Tuning a nanobody against a Streptomyces MDMPI domain protein

Our target was an MDMPI C-terminal domain-containing protein from Streptomyces, possibly just one domain of the full protein. The site lay across helices and neighbouring loops, where aromatic and aliphatic side chains sat beside an acidic strip, with arginines nearby.

Here is the target sequence: MHRYDAEAARGGTPSPIAPDFAVDGIDELLRGFHARSRSRLRSEEPRVLRVRAVDAGPDAVWTVRLSAEPPVTVRTAEGPAEAELSGPADRLYLALWNRTEVPRVTGDASLAALWRERAGI

And here is the starting binder, a nanobody of 113 residues: DVQLVESGGGLVQPGGSLRLSCAASESIFSLHPMAWYRQGPGEQRELVAVILSSGRTNYADSVKGRFTISRDNAKNMVYLLMSNLRPEDTAVYYCNRIGGGPWGQGTQVTVSS

Backbone model:
Amino acid sequence: MHRYDAEAARGGTPSPIAPDFAVDGIDELLRGFHARSRSRLRSEEPRVLRVRAVDAGPDAVWTVRLSAEPPVTVRTAEGPAEAELSGPADRLYLALWNRTEVPRVTGDASLAALWRERAGI
Amino acid sequence: DVQLVESGGGLVQPGGSLRLSCAASESIFSLHPMAWYRQGPGEQRELVAVILSSGRTNYADSVKGRFTISRDNAKNMVYLLMSNLRPEDTAVYYCNRIGGGPWGQGTQVTVSS
């Protein structure tokens, strides 16, 4: 959640965000914002994180390669990944931008925690 | 720190139009998706419209076809053009980046005869 958005009202509002719009938003975050030098996402050891929007078709998947340099992200489901962040596109999009609870996390919990710690904008 | 100043609200009759503005204090905003939210009396704040840094937009069903979000990255401005206003659009309107942050004072829109 948008803890800031919900704290005044205490109830959830259904997201109005269409899945294809959310996919574009996730792509913008992962391949635009986090590919820049201002991103704080770094790992001294190479790590691979996958992000998947489960309701938006097979192309709604991103593989994020973390290193000591700015991350490199490609739209692929191929290859191994150490952890996966997934869920419905609209919930995933809001979670990734807000660093709130991701709908589903699998794999290496420490890598998912790295995202939560370092992906703030 | 980023400051957001909403303006352009007022009293308008049903069917009328208003253009809201959001001035941001930092040029970094060109890299963030921006949104308008609104909060009616006794209601929770709700997302009304979103615009990506690319310019792509998304709207709540209740305002689709009547509201248009836009941005001017060179001026660090976000706008909401509201047309065919209805009494249920009465609310305080806030802008923010989709990721959240401190809220501004908002701008009151009142739609009444």
């Amino acid at each position: 959640m948008h803890r800031y958005d919900a704290e005044a009202a205490r109830g959830g509002t259904p997201s109005p965000i269409a899945p294809d719009f959310a996919v574009d938003g996730i792509d913008e975050l992962l391949r635009g914002f986090h590919a820049r030098s201002r991103s704080r996402l770094r790992s001294e050891e190479p790590r691979v994180l996958r992000v998947r929007a489960v309701d938006a078709g097979p192309d709604a998947v991103w593989t994020v390669r973390l290193s000591a340099e700015p991350p490199v992200t490609v739209r692929t489901a191929e290859g191994p990944a150490e952890a996966e962040l997934s869920g419905p596109a609209d919930r995933l999009y809001l979670a990734l931008w807000n660093r709130t609870e991701v709908p589903r996390v699998t794999g290496d919990a420490s890598l998912a925690a790295l995202w939560r710690e370092r992906a703030g904008i | 720190d980023v400051q957001l100043v909403e303006s352009g609200g007022g009293l308008v009759q049903p069917g009328g139009s208003l253009r809201l503005s959001c001035a941001a204090s930092e040029s970094i905003f060109s890299l963030h998706p921006m949104a308008w939210y609104r909060q009616g009396p006794g209601e929770q704040r709700e997302l009304v419209a979103v615009i990506l840094s690319s310019g792509r937009t998304n709207y709540a069903d209740s305002v689709k076809g009547r509201f248009t979000i836009s941005r001017d990255n060179a001026k660090n401005m976000v706008y909401l053009l509201m047309s065919n206003l209805r009494p249920e659009d009465t609310a305080v309107y806030y802008c923010n980046r989709i990721g959240g942050g401190p809220w501004g004072q908002g701008t009151q829109v009142t739609v009444s005869s």

Numbering runs sequentially along each chain, without an antibody scheme. At the outset, the binder's first recognition loop, CDR1, lay against target F33, R36, W97 and I121. CDR2 covered target F21 and the acidic D20, D24 and E28, while CDR3 reached target Y93, L94, W97 and I121. Every interface here was generated by a model, and every effect on binding was predicted from those structures rather than measured. In each round, a script made substitutions in the best design so far, and the variant was compared with that design.

1. We begin with P33L, and the predicted verdict was detrimental. The CDR1 proline had rested against target W97; with leucine there, the binder could not be placed with confidence. Perhaps the compact ring suited the space or held the loop in shape. Proline stayed.

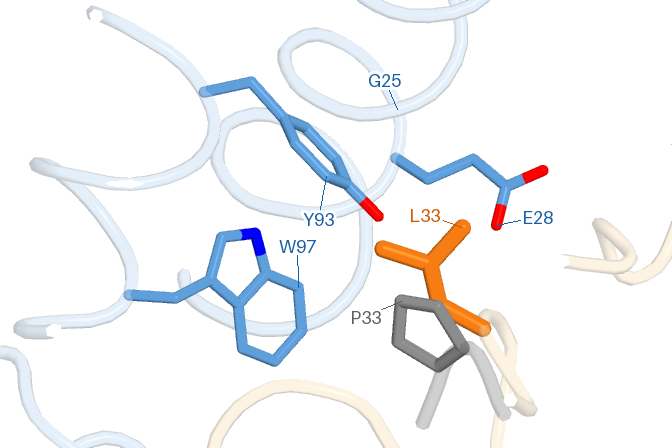
P33L near target E28, Y93 and W97, with the old side chain gray, the new one orange and target residues blue. Each close-up shows one of several predicted models, with close polar atoms joined by dashes; the discussion ignores those that don't recur across predictions.

2. Introducing S53H into the binder raised its predicted affinity. In CDR2, serine had hydrogen-bonded to target E28 through both backbone and side chain, and histidine kept only the backbone bond. Elsewhere, binder L31 gained contact with target F33, and binder R97 approached the similarly charged target R99. The extra packing may have helped, though the contacts gave no clear explanation. S53H was carried forward.

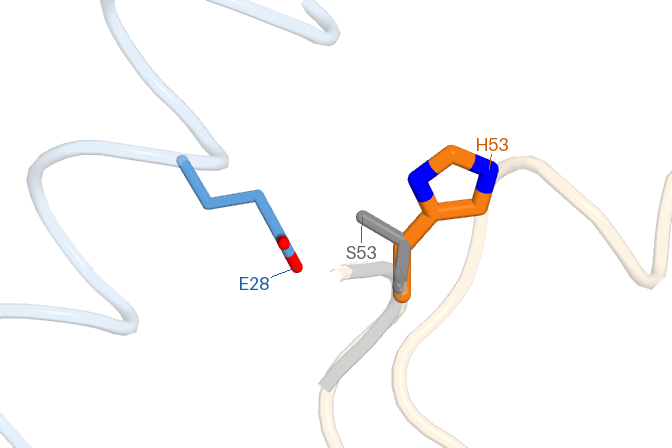
S53H beside target E28.

3. Per the model, H32Y with L52F probably lowered affinity, and by a lot. The CDR1 tyrosine touched target W97 and I121, as histidine had. In CDR2, phenylalanine still met target D24 and G25 but exchanged F21 for E28. The binder shifted, and its H53 lost the backbone bond to target E28 while gaining a hydrogen bond to target R36. Bulk at position 52 was a plausible cause, but the pair left that open. Neither was kept.

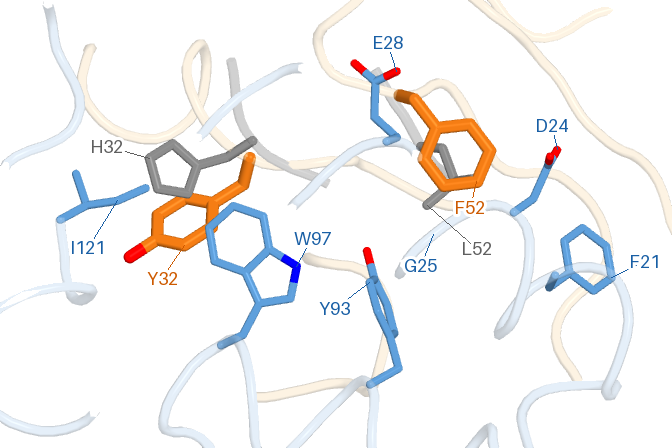
H32Y and L52F among target F21, D24, G25, E28, W97 and I121.

4. A quick look at S54Y with Y59W: the pair seemed to hurt predicted binding badly. Serine 54 in CDR2 had bonded to target E28 through its backbone, whereas tyrosine bonded to target D24 as the binder moved. Position 59, previously without a steady partner, only grazed target P16 as tryptophan. Losing the E28 bond may have mattered, and both substitutions were dropped.

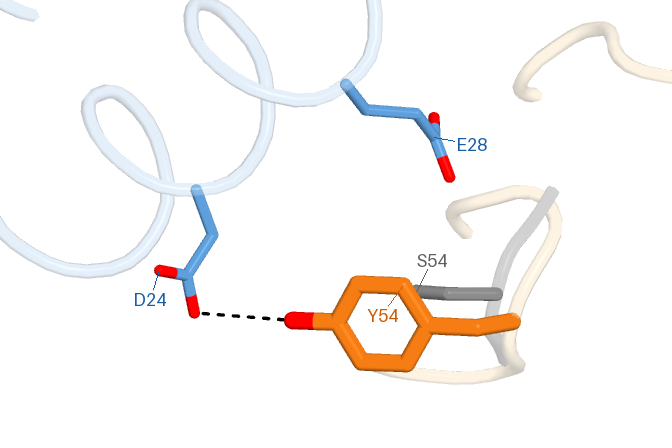
S54Y with target D24 and E28.

5. Next came H32Y with G99D, and the computed verdict was inconsequential. Tyrosine again preserved the contacts with target W97 and I121. In CDR3, glycine had only brushed target Y4 and R99, while aspartate lay against target W97 and R99. But the binder shifted, and its R56 lost packing against target D20 and D24, so gains and losses may have cancelled. The best design so far stood.

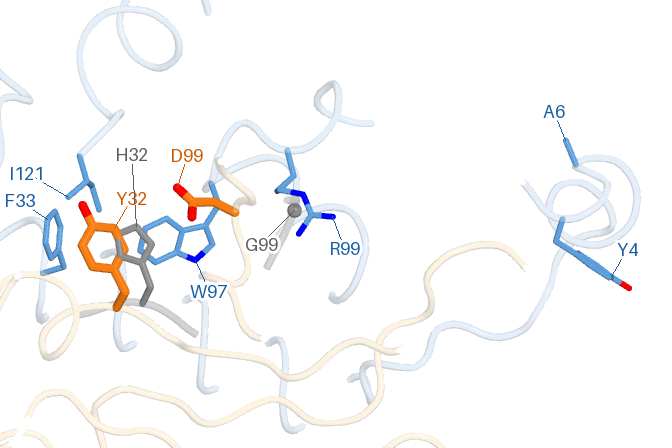
H32Y and G99D near target Y4, W97, R99 and I121.

6. Putting L52I and N58H into CDR2 sharply lowered the expected affinity. Leucine had sat against target F21, D24 and G25. Asparagine had touched target I17 and F21 and hydrogen-bonded to the backbone of A18. The variant had no reliable placement, leaving no new contacts to read. Isoleucine branches closer to the backbone than leucine and may have fitted poorly, but either substitution could have been responsible. Both were discarded.

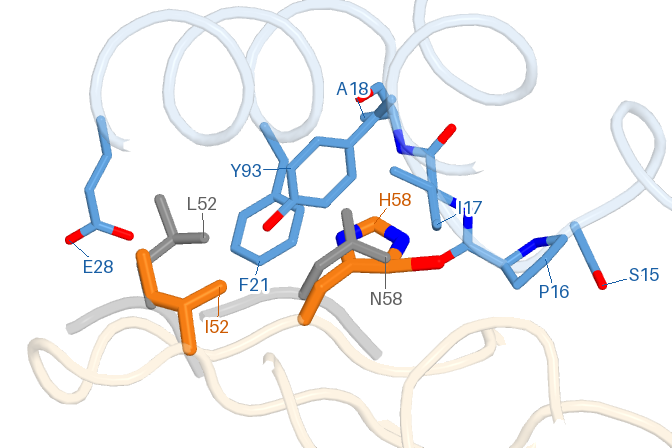
L52I and N58H near target I17, A18, F21 and E28.

7. According to the model, L31F with S54G probably left affinity about where it was. Phenylalanine in CDR1 met the same target residues as leucine, F33 and R36. Glycine in CDR2 retained the bond to target E28, which made chemical sense because a backbone bond needs no side chain. Neither substitution was adopted.

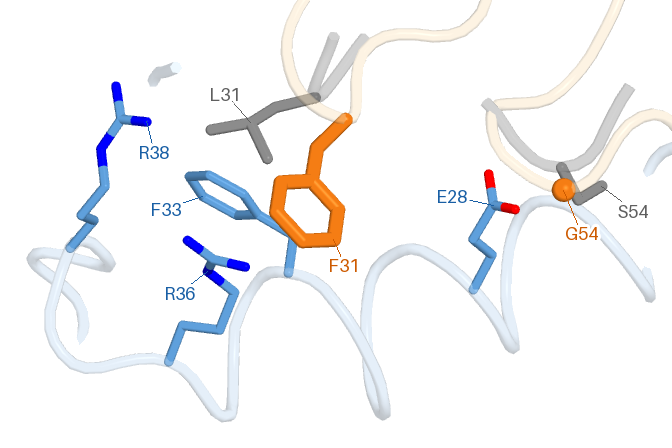
L31F and S54G with target E28, F33 and R36.

8. Now L52Y on its own: it seemed to hurt modelled binding. Tyrosine hydrogen-bonded to target Y93 and the backbone of G25, and reached E28 and W97, but gave up leucine's packing against target F21 and D24. The binder moved, and its H53 and S54 both lost their backbone bonds to target E28. The larger ring apparently made its new contacts at the cost of unseating CDR2. Leucine remained.

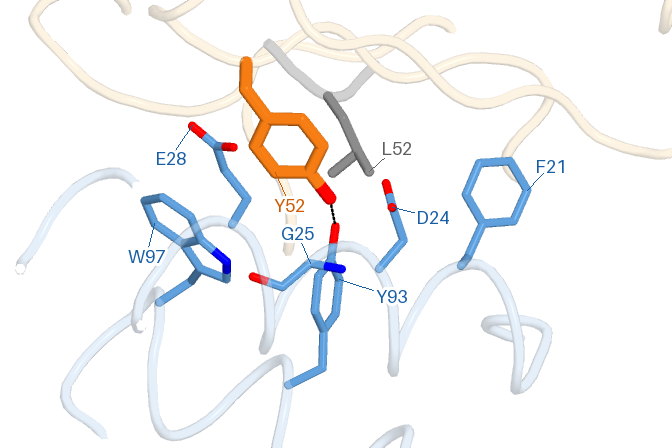
L52Y among target F21, D24, G25, E28, Y93 and W97.

9. For G99I with G100Y, the predicted verdict was no real change. Isoleucine turned a glancing CDR3 contact into packing against target W97, R99 and I121. Next door, glycine 100 had made a backbone hydrogen bond to target R99, which tyrosine merely skimmed in the shifted complex. One change may have offset the other, and the pair was set aside.

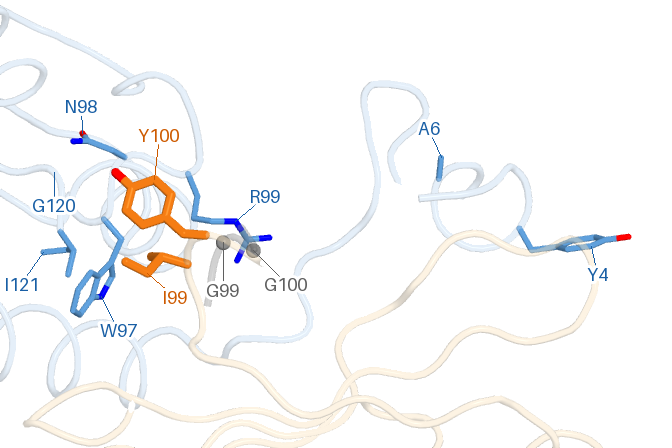
G99I and G100Y beside target W97, R99 and I121.

10. Introducing P33L with H53N greatly lowered predicted affinity. Proline had contacted target W97, and histidine's backbone had bonded to target E28, but the variant found no convincing position on the target. P33L alone had caused the same difficulty, so this told us little about asparagine at 53. Neither went forward.

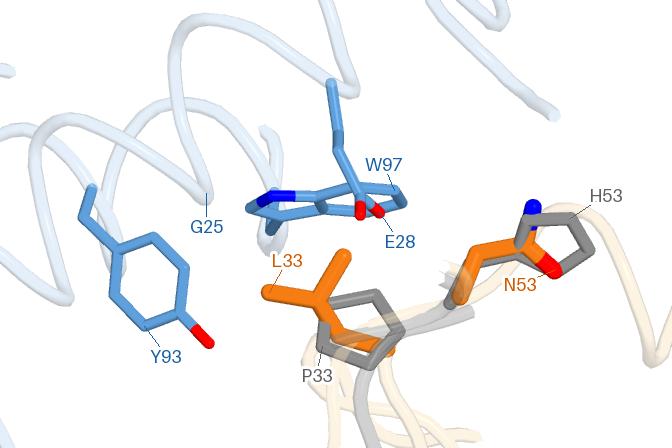
P33L and H53N near target E28, Y93 and W97.

11. By the model's estimate, R56K with N58R probably reduced affinity. Arginine 56 in CDR2 had formed salt bridges with target D20 and D24; lysine held only the one to D24, while still touching target F21. The new arginine 58 took over target D20, but lost asparagine's contact with target I17 and its bond to the A18 backbone. The binder shifted, suggesting that pairing up the charges was not enough by itself. The pair was rejected.

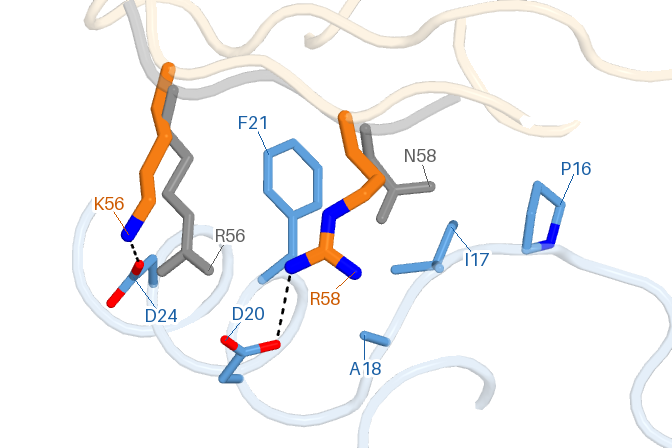
R56K and N58R with target I17, A18, D20, F21 and D24.

12. A quick pass on I28F with Y59L: these seemed to help predicted binding. Position 28 in CDR1 had no steady target contact before or after. Position 59 in CDR2 went from none to a faint touch on target P16, and neighbouring binder N58 gained a hydrogen bond to that proline's backbone. The contacts explained little, so the benefit may have been indirect. Both substitutions joined the best design so far.

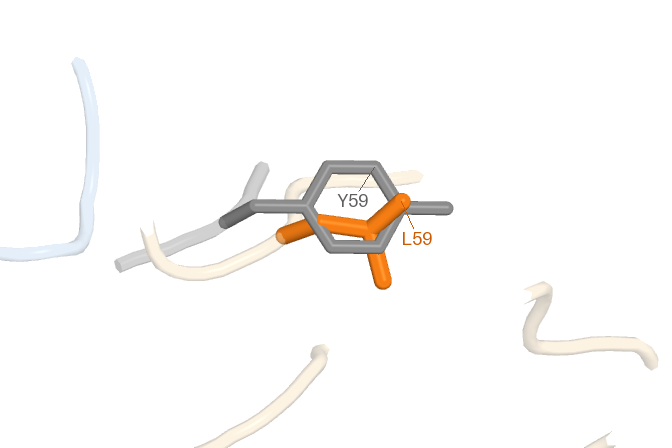
Y59L, with no target residue close enough to be drawn.

13. Then came H32M with R56K, and the computed verdict was beneficial. Methionine, flexible and nonpolar, took histidine's place against target F33, W97 and I121, a largely hydrophobic patch it plausibly suited. Lysine, this time with asparagine still at binder position 58, kept both salt bridges to target D20 and D24. Binder I98 also gained a backbone hydrogen bond to target R99. Neither substitution could claim the credit alone, and both were retained.

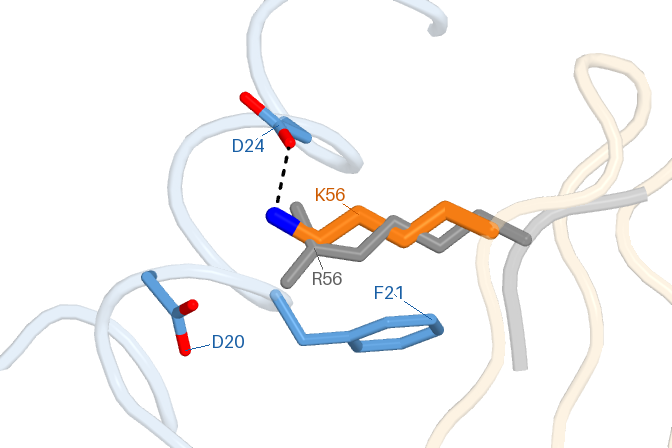
R56K beside target D20, F21 and D24.

14. Bringing I98V and G100Q into CDR3 cut the expected affinity severely. Isoleucine had spanned target Y93, L94 and W97 and made that backbone bond to R99; the shorter valine kept only W97. Position 100 remained marginal, brushing target W97 and N98 instead of R99, and the binder shifted. Lost hydrophobic contact was a reasonable explanation, though valine was never tested alone. Both were left behind.

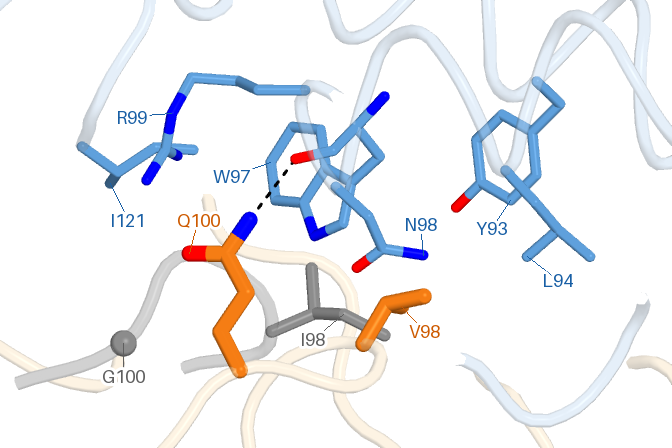
I98V and G100Q near target Y93, L94, W97, N98 and R99.

15. Per the model, S27G with L52F probably weakened binding a great deal. Serine 27 in CDR1 had made a backbone bond to target R38, whereas glycine had no lasting contact. Phenylalanine kept leucine's partners, target F21, D24 and G25, and added E28. Yet the binder moved, separating its L31 from target R36 and its M32 from target F33. This fitted the earlier trouble with rings at 52, although glycine may also have loosened CDR1. Neither was kept.

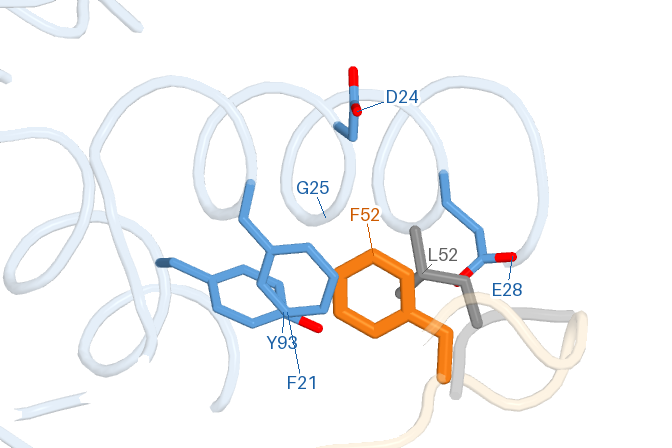
L52F among target F21, D24, G25, E28 and Y93.

16. On to P33W with G99S: the pair appeared very damaging to predicted binding. Proline had leaned on target W97, and glycine had hardly reached target W97 and R99. No trustworthy arrangement emerged for the variant. As with leucine, a larger residue may have been unable to stand in for proline 33, though serine's share was unknown. The best design so far was unchanged.

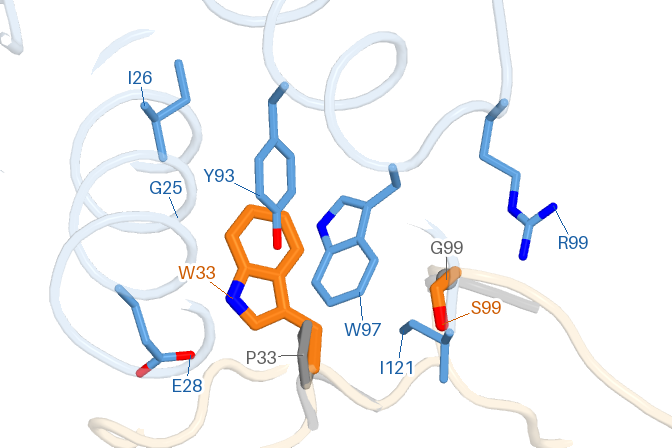
P33W and G99S, laid onto the earlier design's pose, near target Y93, W97, R99 and I121.

17. For L52I with N58D, the predicted verdict was strongly detrimental. Leucine had covered target F21, D24 and G25, while asparagine had bonded to the backbone of target P16 and A18. The variant could not be positioned reliably. Isoleucine at 52 had now featured in two such results, but aspartate also added negative charge to a loop facing an acidic strip. Both were suspects, and both were dropped.

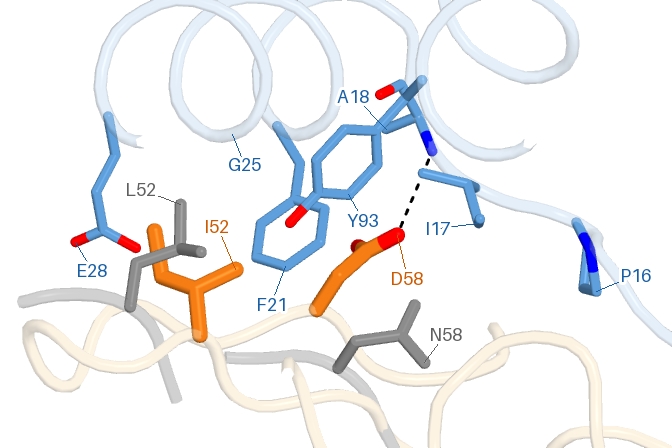
L52I and N58D near target P16, A18, F21 and G25.

18. Introducing R97D and G99W into CDR3 lowered computed affinity steeply. Binder R97 had sat near target R38, so reversing its charge might have relieved repulsion, and glycine 99 had only grazed target W97 and R99. However, no dependable complex resulted. Tryptophan may have been too large, or arginine may have supported the loop; the contacts could not settle it. Neither was adopted.

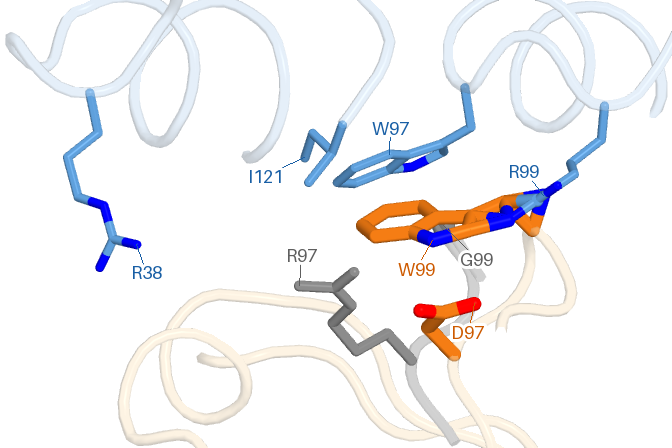
R97D and G99W with target R38, W97, R99 and I121.

19. In the model's view, N58G with G99I probably boosted affinity. Glycine in CDR2 surrendered asparagine's bonds to the backbone of target P16 and A18, leaving faint contact with P16 and F21. Isoleucine in CDR3 again settled against target W97, R99 and I121, now with a backbone bond to R99. As the binder shifted, its V50 reached target P16 and its K56 packed against target D20, while its I98 left target L94 and W97. The new packing may have outweighed the losses, but neither substitution was tested alone. Both were carried forward.

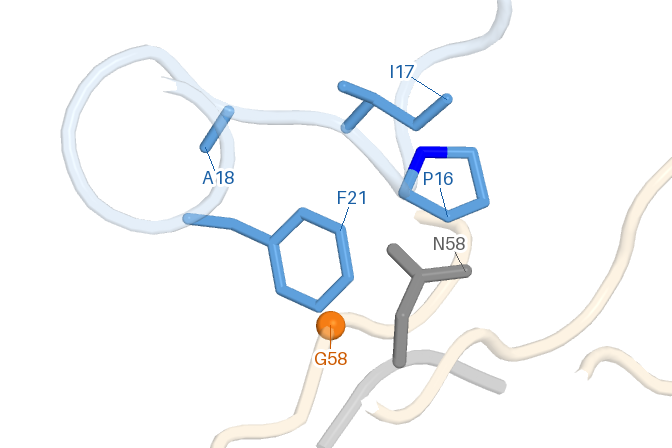
N58G beside target P16, I17, A18 and F21.

That gave us the best design overall, carrying I28F, H32M, S53H, R56K, N58G, Y59L and G99I. It was predicted to bind far better than the starting nanobody, and its interface was modelled with confidence.

Here is its sequence: DVQLVESGGGLVQPGGSLRLSCAASESFFSLMPMAWYRQGPGEQRELVAVILHSGKTGLADSVKGRFTISRDNAKNMVYLLMSNLRPEDTAVYYCNRIIGGPWGQGTQVTVSS

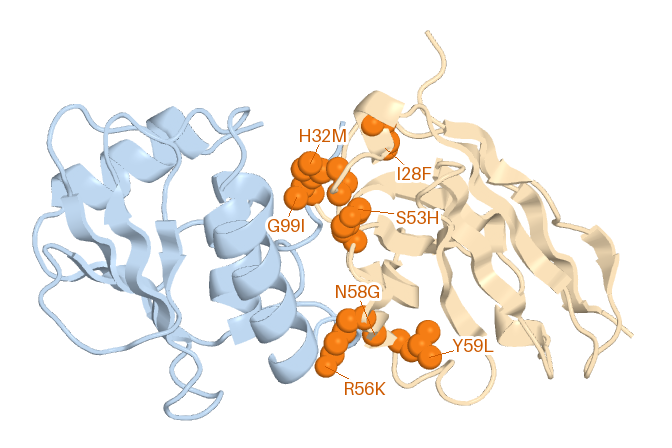
The whole final complex, with the target pale blue, the binder pale orange and the side chains that differ from the start as orange spheres.

So what did this target want from a binder? In CDR2, the predictions favored leucine at 52 against target F21, D24 and G25, and backbone bonds from 53 and 54 to target E28, with histidine at 53 and a small residue at 54. They also favored a positive side chain at 56 able to reach both target D20 and D24. Alongside, nonpolar binder L47 and V50 covered target P16 and I17.

Around target F33 and W97, the predictions favored a hydrophobic CDR1, with leucine or phenylalanine at 31, methionine at 32 and proline at 33. In CDR3 they favored isoleucine at 98, finally against target F21, and at 99, against target W97, R99 and I121. The support for binder F28, M32, K56, G58, L59 and I99 came only from paired substitutions.

The clearest things to avoid, by these predictions, were replacing binder P33 with something larger and putting an aromatic ring at 52. Isoleucine at 52, tyrosine at 54, aspartate at 97 and valine at 98 also fared badly, though always in company. Extra contacts seemed to be worth little when they came at the cost of CDR2's hold on the acidic strip.